The target is a DbpA RNA binding domain-containing protein from an unclassified Oleiphilus, possibly just one domain of it: AKGDYPQADWVSIEVSGGKRDKVRPGDLLGALTAKGGLDGSDVGKIRIVPNASFVAVKADLARKALNMLNEGNIKGRKFRARKLK

The starting binder is a nanobody of 116 residues: QVQLVESGGGLVRTGGSLRLSCAASGSTSGLGFFKWYRQAPGLQREWIATIFEDDDVVYASSVEGRFTGSRENEETVYLYLNNLEPEDTAVYYCEVQLEDSFESYWGQGTQVTVSS

Predicted complex (target, then binder):
């Protein structure tokens, strides 16, 4: 049933790189779970579109996730990450 | 609704190997990523791997190099446990999240016991 899981606990983060940049879901999860980062249980679904990517993270870890994505490299490049509304 | 069933657990000696399976059934269109977790007695559930639709896998550092995840198809994933140690003793669970929501489903778990 829908009431069995905490839907309100997740937020989406947009990353300014996508399929055209060869970004894969594993690249995003790897960046988020790197040294001192999030745990894999704190990262939800990931969607990659041509020019952007979207990753769900636990709401109380959104600031940390943004730091990990904005400070780190993905495919040897920097991309910008922002929390969605 | 989706049902997940884990299997393949058992008793094995230190250094041994096991293959765990997680099979989804029911309304299985729109499945997303599978995750493997484990929970040892008295401890919190631990994430150990995420398996993506394109066969990419990201591991927790505690199991990297010893465990290998793979995806056979949209409904079935495996976790190969190699070089098992007593500390790997736990109930192993799989979870799948749906592509179009934050909804997820869990299996009942499969026991892995590693003896010295």
């Amino acid at each position: 049933a829908k009431g069995d899981y905490p839907q309100a606990d997740w937020v989406s983060i947009e990353v300014s790189g996508g399929k055209r940049d060869k970004v894969r879901p594993g690249d995003l999860l790897g960046a988020l779970t790197a040294k001192g980062g999030l745990d894999g249980s704190d990262v939800g679904k990931i969607r990659i579109v041509p020019n952007a990517s979207f990753v769900a993270v636990k709401a109380d870890l959104a600031r940390k996730a943004l730091n990990m994505l904005n400070e780190g490299n993905i495919k040897g490049r920097k991309f910008r990450a922002r929390k969605l509304k | 609704q989706v049902q997940l069933v884990e299997s393949g657990g058992g008793l094995v000696r230190t250094g041994g190997s096991l293959r765990l399976s997680c099979a989804a059934s029911g309304s299985t269109s729109g499945l997303g990523f599978f995750k493997w977790y484990r929970q040892a007695p008295g401890l919190q559930r631990e994430w150990i791997a995420t398996i993506f639709e394109d066969d990419d896998v990201v591991y927790a550092s505690s199991v990297e190099g010893r465990f290998t995840g793979s995806r056979e198809n949209e409904e079935t994933v495996y976790l190969y446990l190699n070089n098992l140690e007593p500390e790997d003793t736990a109930v192993y669970y799989c979870e799948v999240q749906l592509e179009d929501s934050f909804e997820s489903y869990w299996g009942q778990g499969t026991q892995v016991t590693v003896s010295s």

The site spans the target's helical residues Pro25, Gly26, Leu29, Gly30, Thr33, Gly40 and Ser41, strand residues Trp10, Gly44, Lys45, Ile46 and Ala56, and loop residues Arg24, Asp39 and Val43. Numbering is sequential along each chain, without an antibody scheme.

All structures and outcomes here come from computation, and no affinity has been measured. Each variant is built on and compared with the reference, the best design so far. Replacements are always in the binder.

## Position 56

What does asparagine in place of Asp56 do in CDR2? The variant scores about level with the reference, which stays. Aspartate packs against the target's Arg24 and forms a salt bridge with it. The similarly shaped but neutral asparagine keeps only the packing, so the charge seems dispensable.

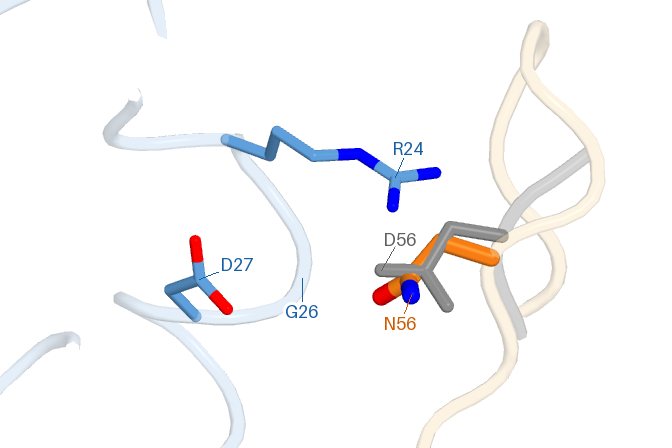
Asparagine in place of Asp56, with the old side chain gray, the new one orange, and target Arg24, Gly26 and Asp27 blue. The close-ups each come from a single predicted structure, whose polar contacts are dashed; the discussion ignores those that don't recur across predictions.

## Positions 52 and 103

How does the binder fare with tryptophan in place of Phe52 in CDR2 and phenylalanine in place of Glu103 in CDR3? It scores far below the reference and has no reliable pose. Phe52 rests on the target's Pro25, Gly26, Leu29 and Ile46, while Glu103 only grazes target Gln7. Tryptophan may crowd that nonpolar patch, but neither replacement is isolated.

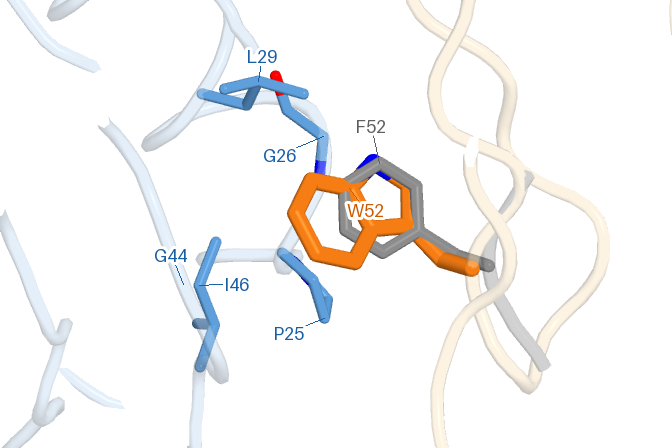
Tryptophan in place of Phe52, overlaid on the earlier pose near target Pro25, Gly26, Leu29 and Ile46.

## Positions 54 and 56

What follows from glutamate in place of Asp54 and leucine in place of Asp56, both in CDR2? The modelled interaction gets much weaker, and the binder cannot be placed with confidence. Both aspartates form salt bridges with the target's Arg24. Glutamate moves one charge outward and leucine removes the other, so either could be responsible.

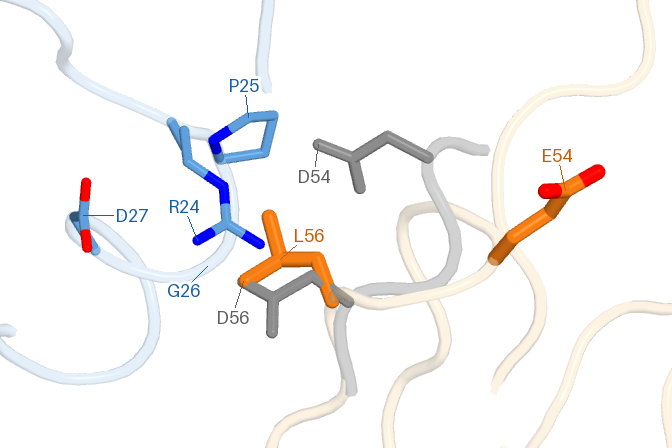
Glutamate at 54 and leucine at 56, overlaid on the earlier pose near target Arg24 and Gly26.

## Positions 100 and 104

How does CDR3 respond to glutamate in place of both Asp100 and Ser104? The pair is expected to reduce affinity sharply, and no dependable pose emerges. Asp100 only brushes the target's Lys45 and Ser104 has no lasting partner, so the contacts do not explain the loss.

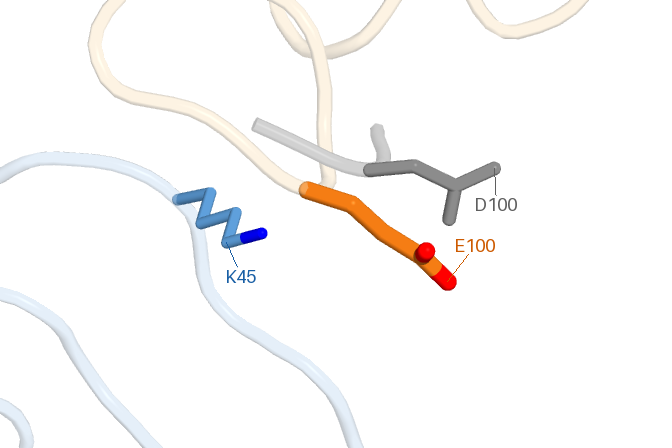
Glutamate in place of Asp100, overlaid on the earlier pose near target Lys45.

## Positions 52 and 97

What about valine in place of Phe52, with leucine in place of Gln97 in CDR3? The modelled interaction is about unchanged, and the reference stays. The smaller valine keeps only Pro25 of the target patch, and residue 97 remains marginal. Binder Asp55 takes over the bridge to target Arg24 from Asp54 and Asp56, while Phe102 gains packing on target Lys45. These shifts may offset the missing ring.

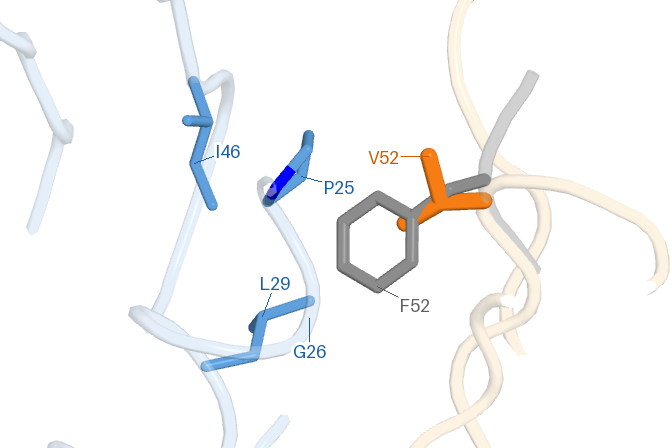
Valine in place of Phe52, near target Pro25, Gly26, Leu29 and Ile46.

## Positions 33 and 52

Where do serine in place of Phe33 in CDR1 and tyrosine in place of Phe52 lead? The variant scores far below the reference, with its pose uncertain. Phe33 lies against the target's Lys45 and Ile46. Serine gives up that ring, and tyrosine brings a hydroxyl to the neighbouring nonpolar patch, so both could contribute.

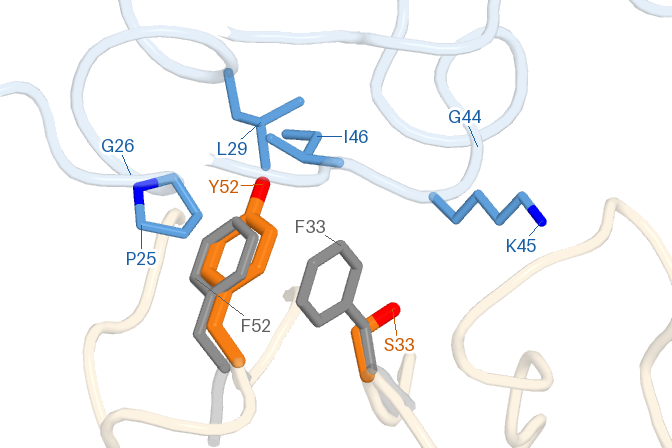
Serine at 33 and tyrosine at 52, overlaid on the earlier pose near target Leu29, Lys45 and Ile46.

## Position 58

What is the effect of threonine in place of Val58 in CDR2? The modelled interaction gets far weaker, leaving no trustworthy pose. Valine packs on the target's Gly26 and Leu29. Threonine has nearly the same shape but trades a methyl for a hydroxyl, which is probably costly to bury against this nonpolar stretch of helix.

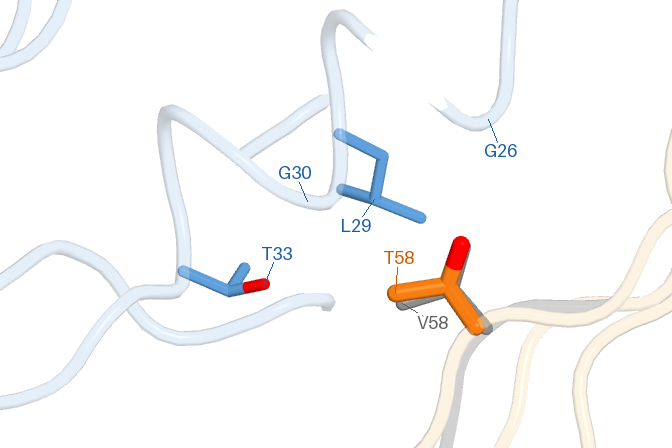
Threonine in place of Val58, near target Gly26, Leu29, Gly30 and Thr33.

## Position 56

How does tyrosine in place of Asp56 compare? It is expected to reduce affinity, and the binder's placement becomes uncertain. Since asparagine is tolerated, the lost charge is an unlikely explanation by itself. The large ring may fit poorly beside the target's Arg24.

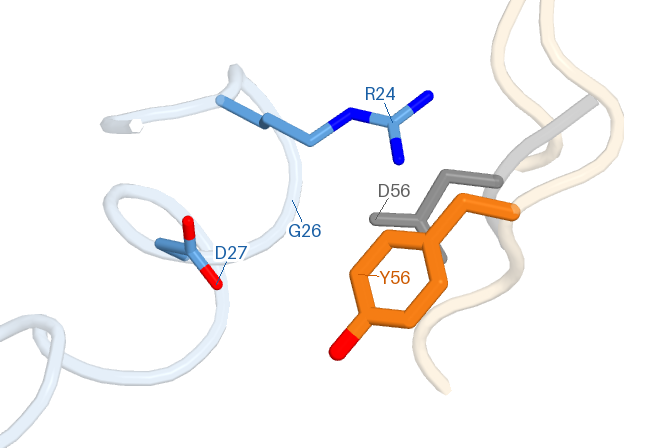
Tyrosine in place of Asp56, near target Arg24, Gly26 and Asp27.

## Position 54

What happens with alanine in place of Asp54? The variant scores far above the reference and succeeds it. Alanine gives up the salt bridge to the target's Arg24 and makes no stable contact, while binder Asp55 forms a bridge instead. Thinning three consecutive aspartates to two may ease repulsion and let the loop settle around the arginine.

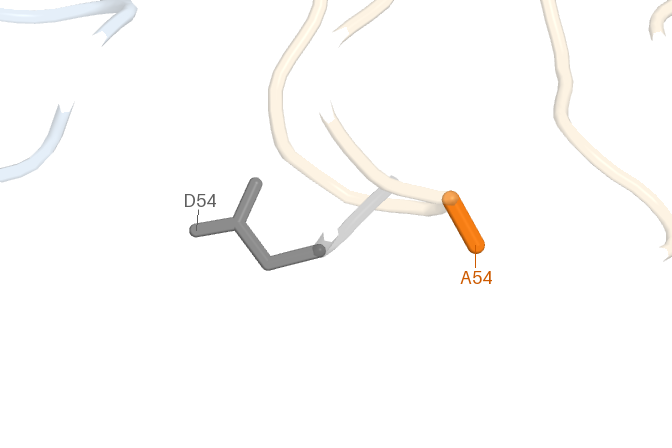
Alanine in place of Asp54, with the old binder overlaid on the new pose and no target residue near enough to draw.

## Positions 99 and 102

With Ala54 carried forward, what do aspartate in place of Glu99 and glutamate in place of Phe102 do in CDR3? Predicted affinity hardly moves, so neither is kept. Residue 99 retains its backbone hydrogen bond to the target's Lys45, but residue 102 goes from packing on that lysine to skimming it. Two new contacts may compensate: binder Trp47 packs on target Thr33, and Ser101 makes a backbone hydrogen bond to target Lys45.

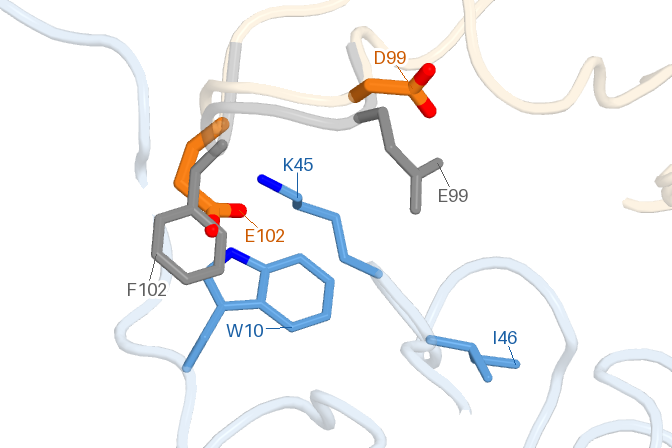
Aspartate at 99 and glutamate at 102, near target Trp10, Lys45 and Ile46.

## Position 102

And glutamate in place of Phe102 alone? This variant scores much like the reference, which stands. The packing on the target's Lys45 disappears and glutamate finds no steady partner, suggesting that the ring contributes little.

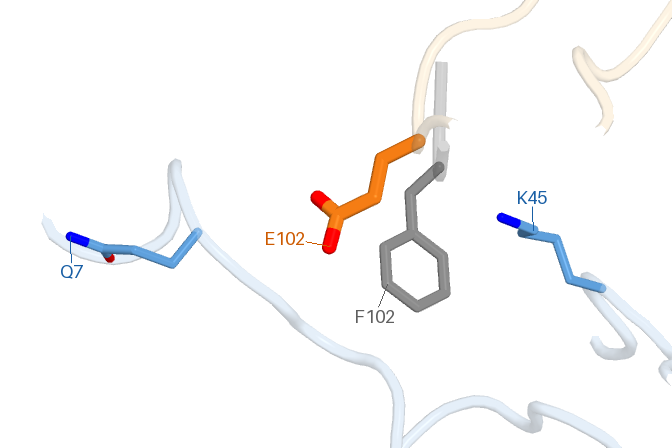
Glutamate in place of Phe102, near target Gln7 and Lys45.

## Position 57

What comes of isoleucine in place of Val57 in CDR2? The modelled interaction holds steady, and the replacement is set aside. Neither side chain has a persistent target contact. Binder Trp47 again reaches target Thr33, with no evident benefit.

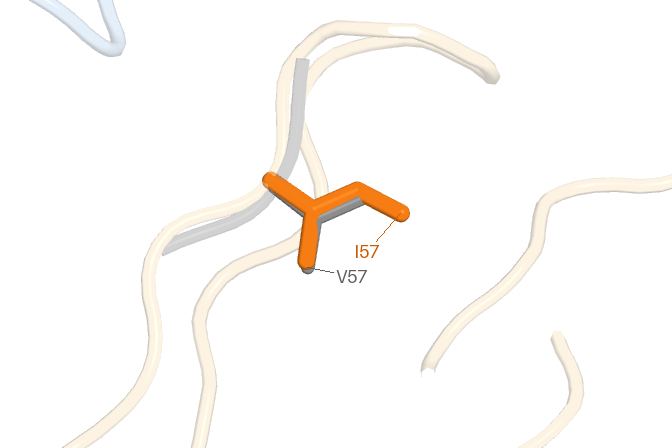
Isoleucine in place of Val57, with no target residue near enough to draw.

## Positions 52 and 97

How do leucine in place of Phe52 and glutamate in place of Gln97 work together? They are expected to reduce affinity greatly. Leucine keeps the target's Pro25 and Leu29 but loses Gly26 and Ile46, and glutamate only grazes Gly44 and Lys45. Binder Asp56 loses its salt bridge, although Ser101 gains a backbone hydrogen bond to target Lys45. The earlier valine variant loses more packing without penalty, so ring loss alone is a doubtful explanation, and the charge at 97 may matter.

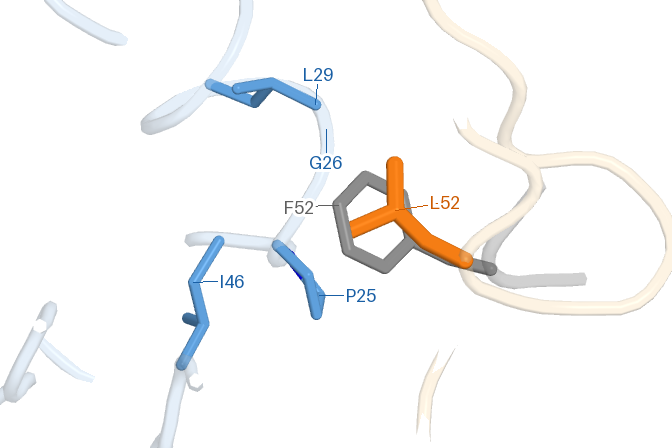
Leucine in place of Phe52, near target Pro25, Gly26, Leu29 and Ile46.

## Position 35

What does glycine in place of Lys35 do in CDR1? The modelled interaction gets weaker. Lysine hydrogen-bonds to the backbone of the target's Gly40 and Val43, as suits an amino group facing carbonyl oxygens. Glycine loses both bonds, and new packing of binder Trp47 on target Thr33 apparently cannot make up for them.

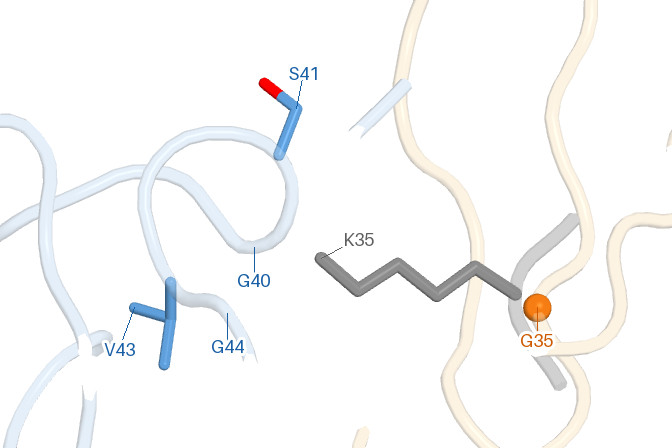
Glycine in place of Lys35, near target Gly40, Ser41, Val43 and Gly44.

## Position 56

What if leucine in place of Asp56 comes by itself? The variant scores far below the reference, with no convincing pose. In this reference, aspartate packs on and bridges to the target's Arg24, and also hydrogen-bonds to the backbone of Gly26. Leucine can make neither polar bond. Taken with asparagine and tyrosine, this suggests a need for a small polar side chain.

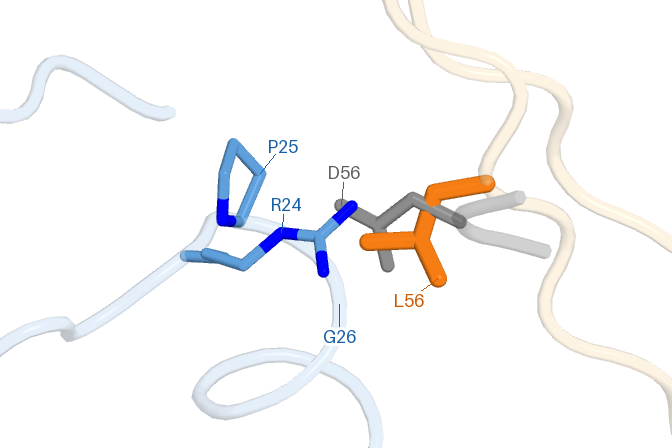
Leucine in place of Asp56, near target Arg24, Pro25 and Gly26.

## Position 55

How does CDR2 take to glutamate in place of Asp55? Expected affinity stays about the same, as does the reference. The longer side chain only brushes the target's Arg24, and both its salt bridge and that of binder Asp56 disappear. These particular bridges therefore seem inessential.

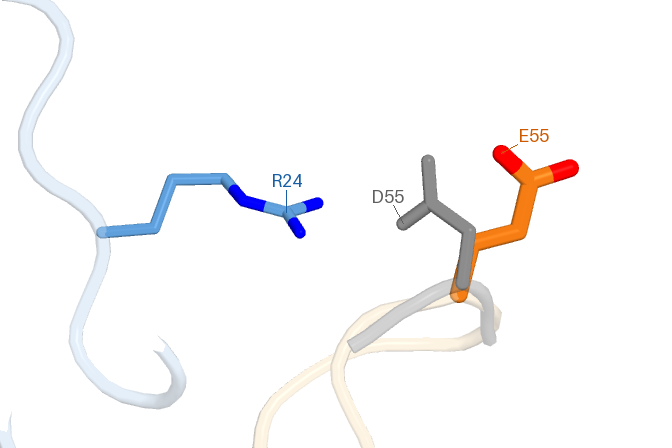
Glutamate in place of Asp55, near target Arg24.

## Positions 102 and 103

What results from glutamate in place of Phe102 with glycine in place of Glu103? The variant scores on a par with the reference and is not adopted. Residue 102 trades packing on the target's Lys45 for a faint touch on Trp10, while 103 has no stable contact in either form. Again the ring appears optional.

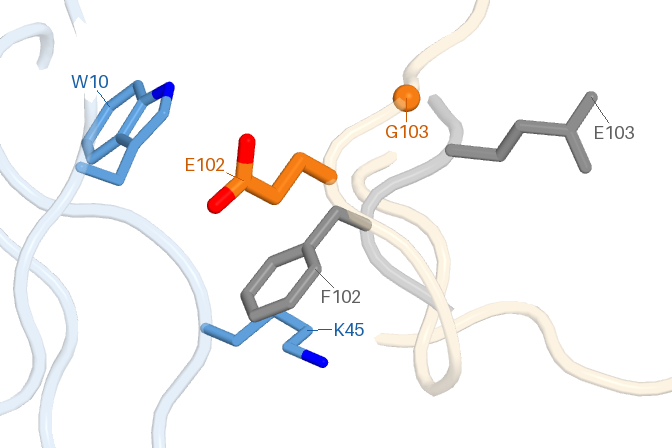
Glutamate at 102 and glycine at 103, near target Trp10 and Lys45.

## Position 35

How does serine in place of Lys35 fare? It is expected to reduce affinity. Serine can donate a hydrogen bond but is probably too short to reach the backbone of the target's Gly40 and Val43. As with glycine, both bonds vanish while binder Trp47 gains target Thr33.

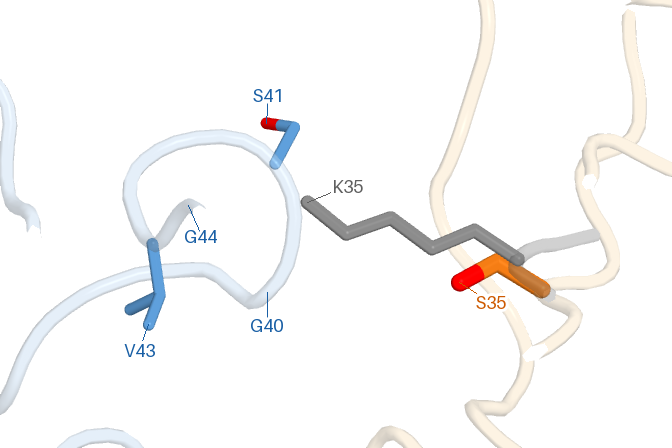
Serine in place of Lys35, near target Gly40, Ser41, Val43 and Gly44.

## Positions 99 and 103

What about aspartate in place of Glu99 together with glycine in place of Glu103? The modelled interaction gets stronger, and the variant becomes the reference. Residue 99 loses its backbone hydrogen bond to the target's Lys45, keeping only a light touch, and 103 still has no steady partner. The contacts do not explain the gain, and neither replacement is tested alone.

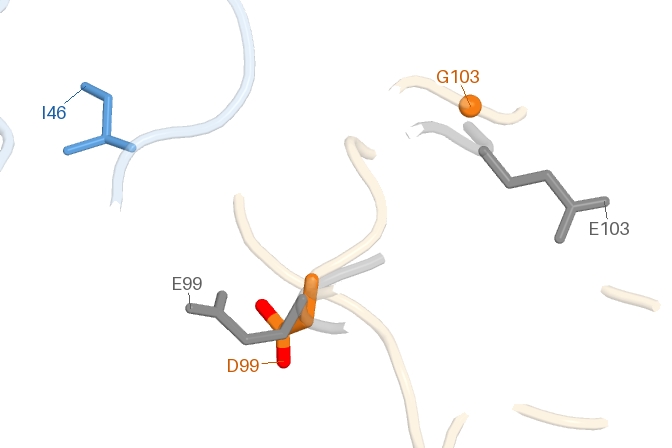
Aspartate at 99 and glycine at 103, near target Ile46.

## What the predictions favor

The best design carries Ala54, Asp99 and Gly103, scores far above the start, and has a confidently predicted interface: QVQLVESGGGLVRTGGSLRLSCAASGSTSGLGFFKWYRQAPGLQREWIATIFEADDVVYASSVEGRFTGSRENEETVYLYLNNLEPEDTAVYYCEVQLDDSFGSYWGQGTQVTVSS

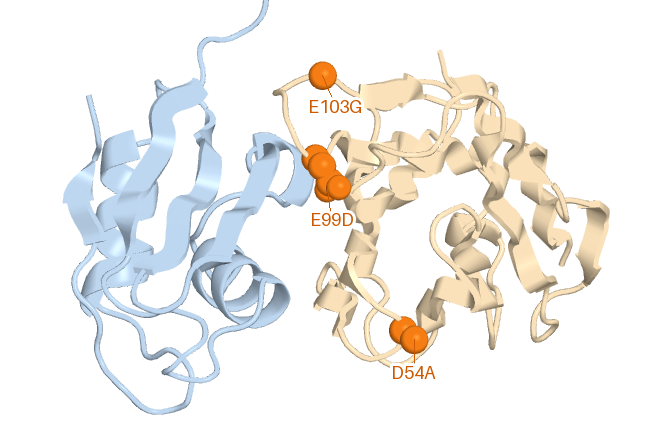
The final complex, with the target pale blue, the binder pale orange, and side chains that differ from the start as orange spheres.

The predictions favor nonpolar cover for the target's helical patch around Pro25, Gly26 and Leu29, supplied by binder Val58 and Phe52. Even a hydroxyl at 58 is best avoided. Phenylalanine is the safest choice at 52, although its alternatives appear only in pairs and the valine variant holds level.

Beside target Arg24, they favor a small polar residue at binder position 56, avoiding leucine and tyrosine, and alanine over aspartate at 54. Asp55 and Asp56 both bridge to the arginine, but more acidic residues do not mean better predicted binding. The target backbone at Gly40 and Val43 calls for a long hydrogen-bond donor such as Lys35, rather than glycine or serine.

Binder Phe33 and Gln97 pack on target Lys45, and the unvaried framework residues Tyr37, Trp47 and Thr50 cover target Ser41, Asp39, Gly40 and Leu29. In CDR3, Phe102 ends up on target Trp10 and Ala56 yet seems replaceable. The predictions favor Asp99 with Gly103 in that loop, and disfavor paired glutamates at 100 and 104.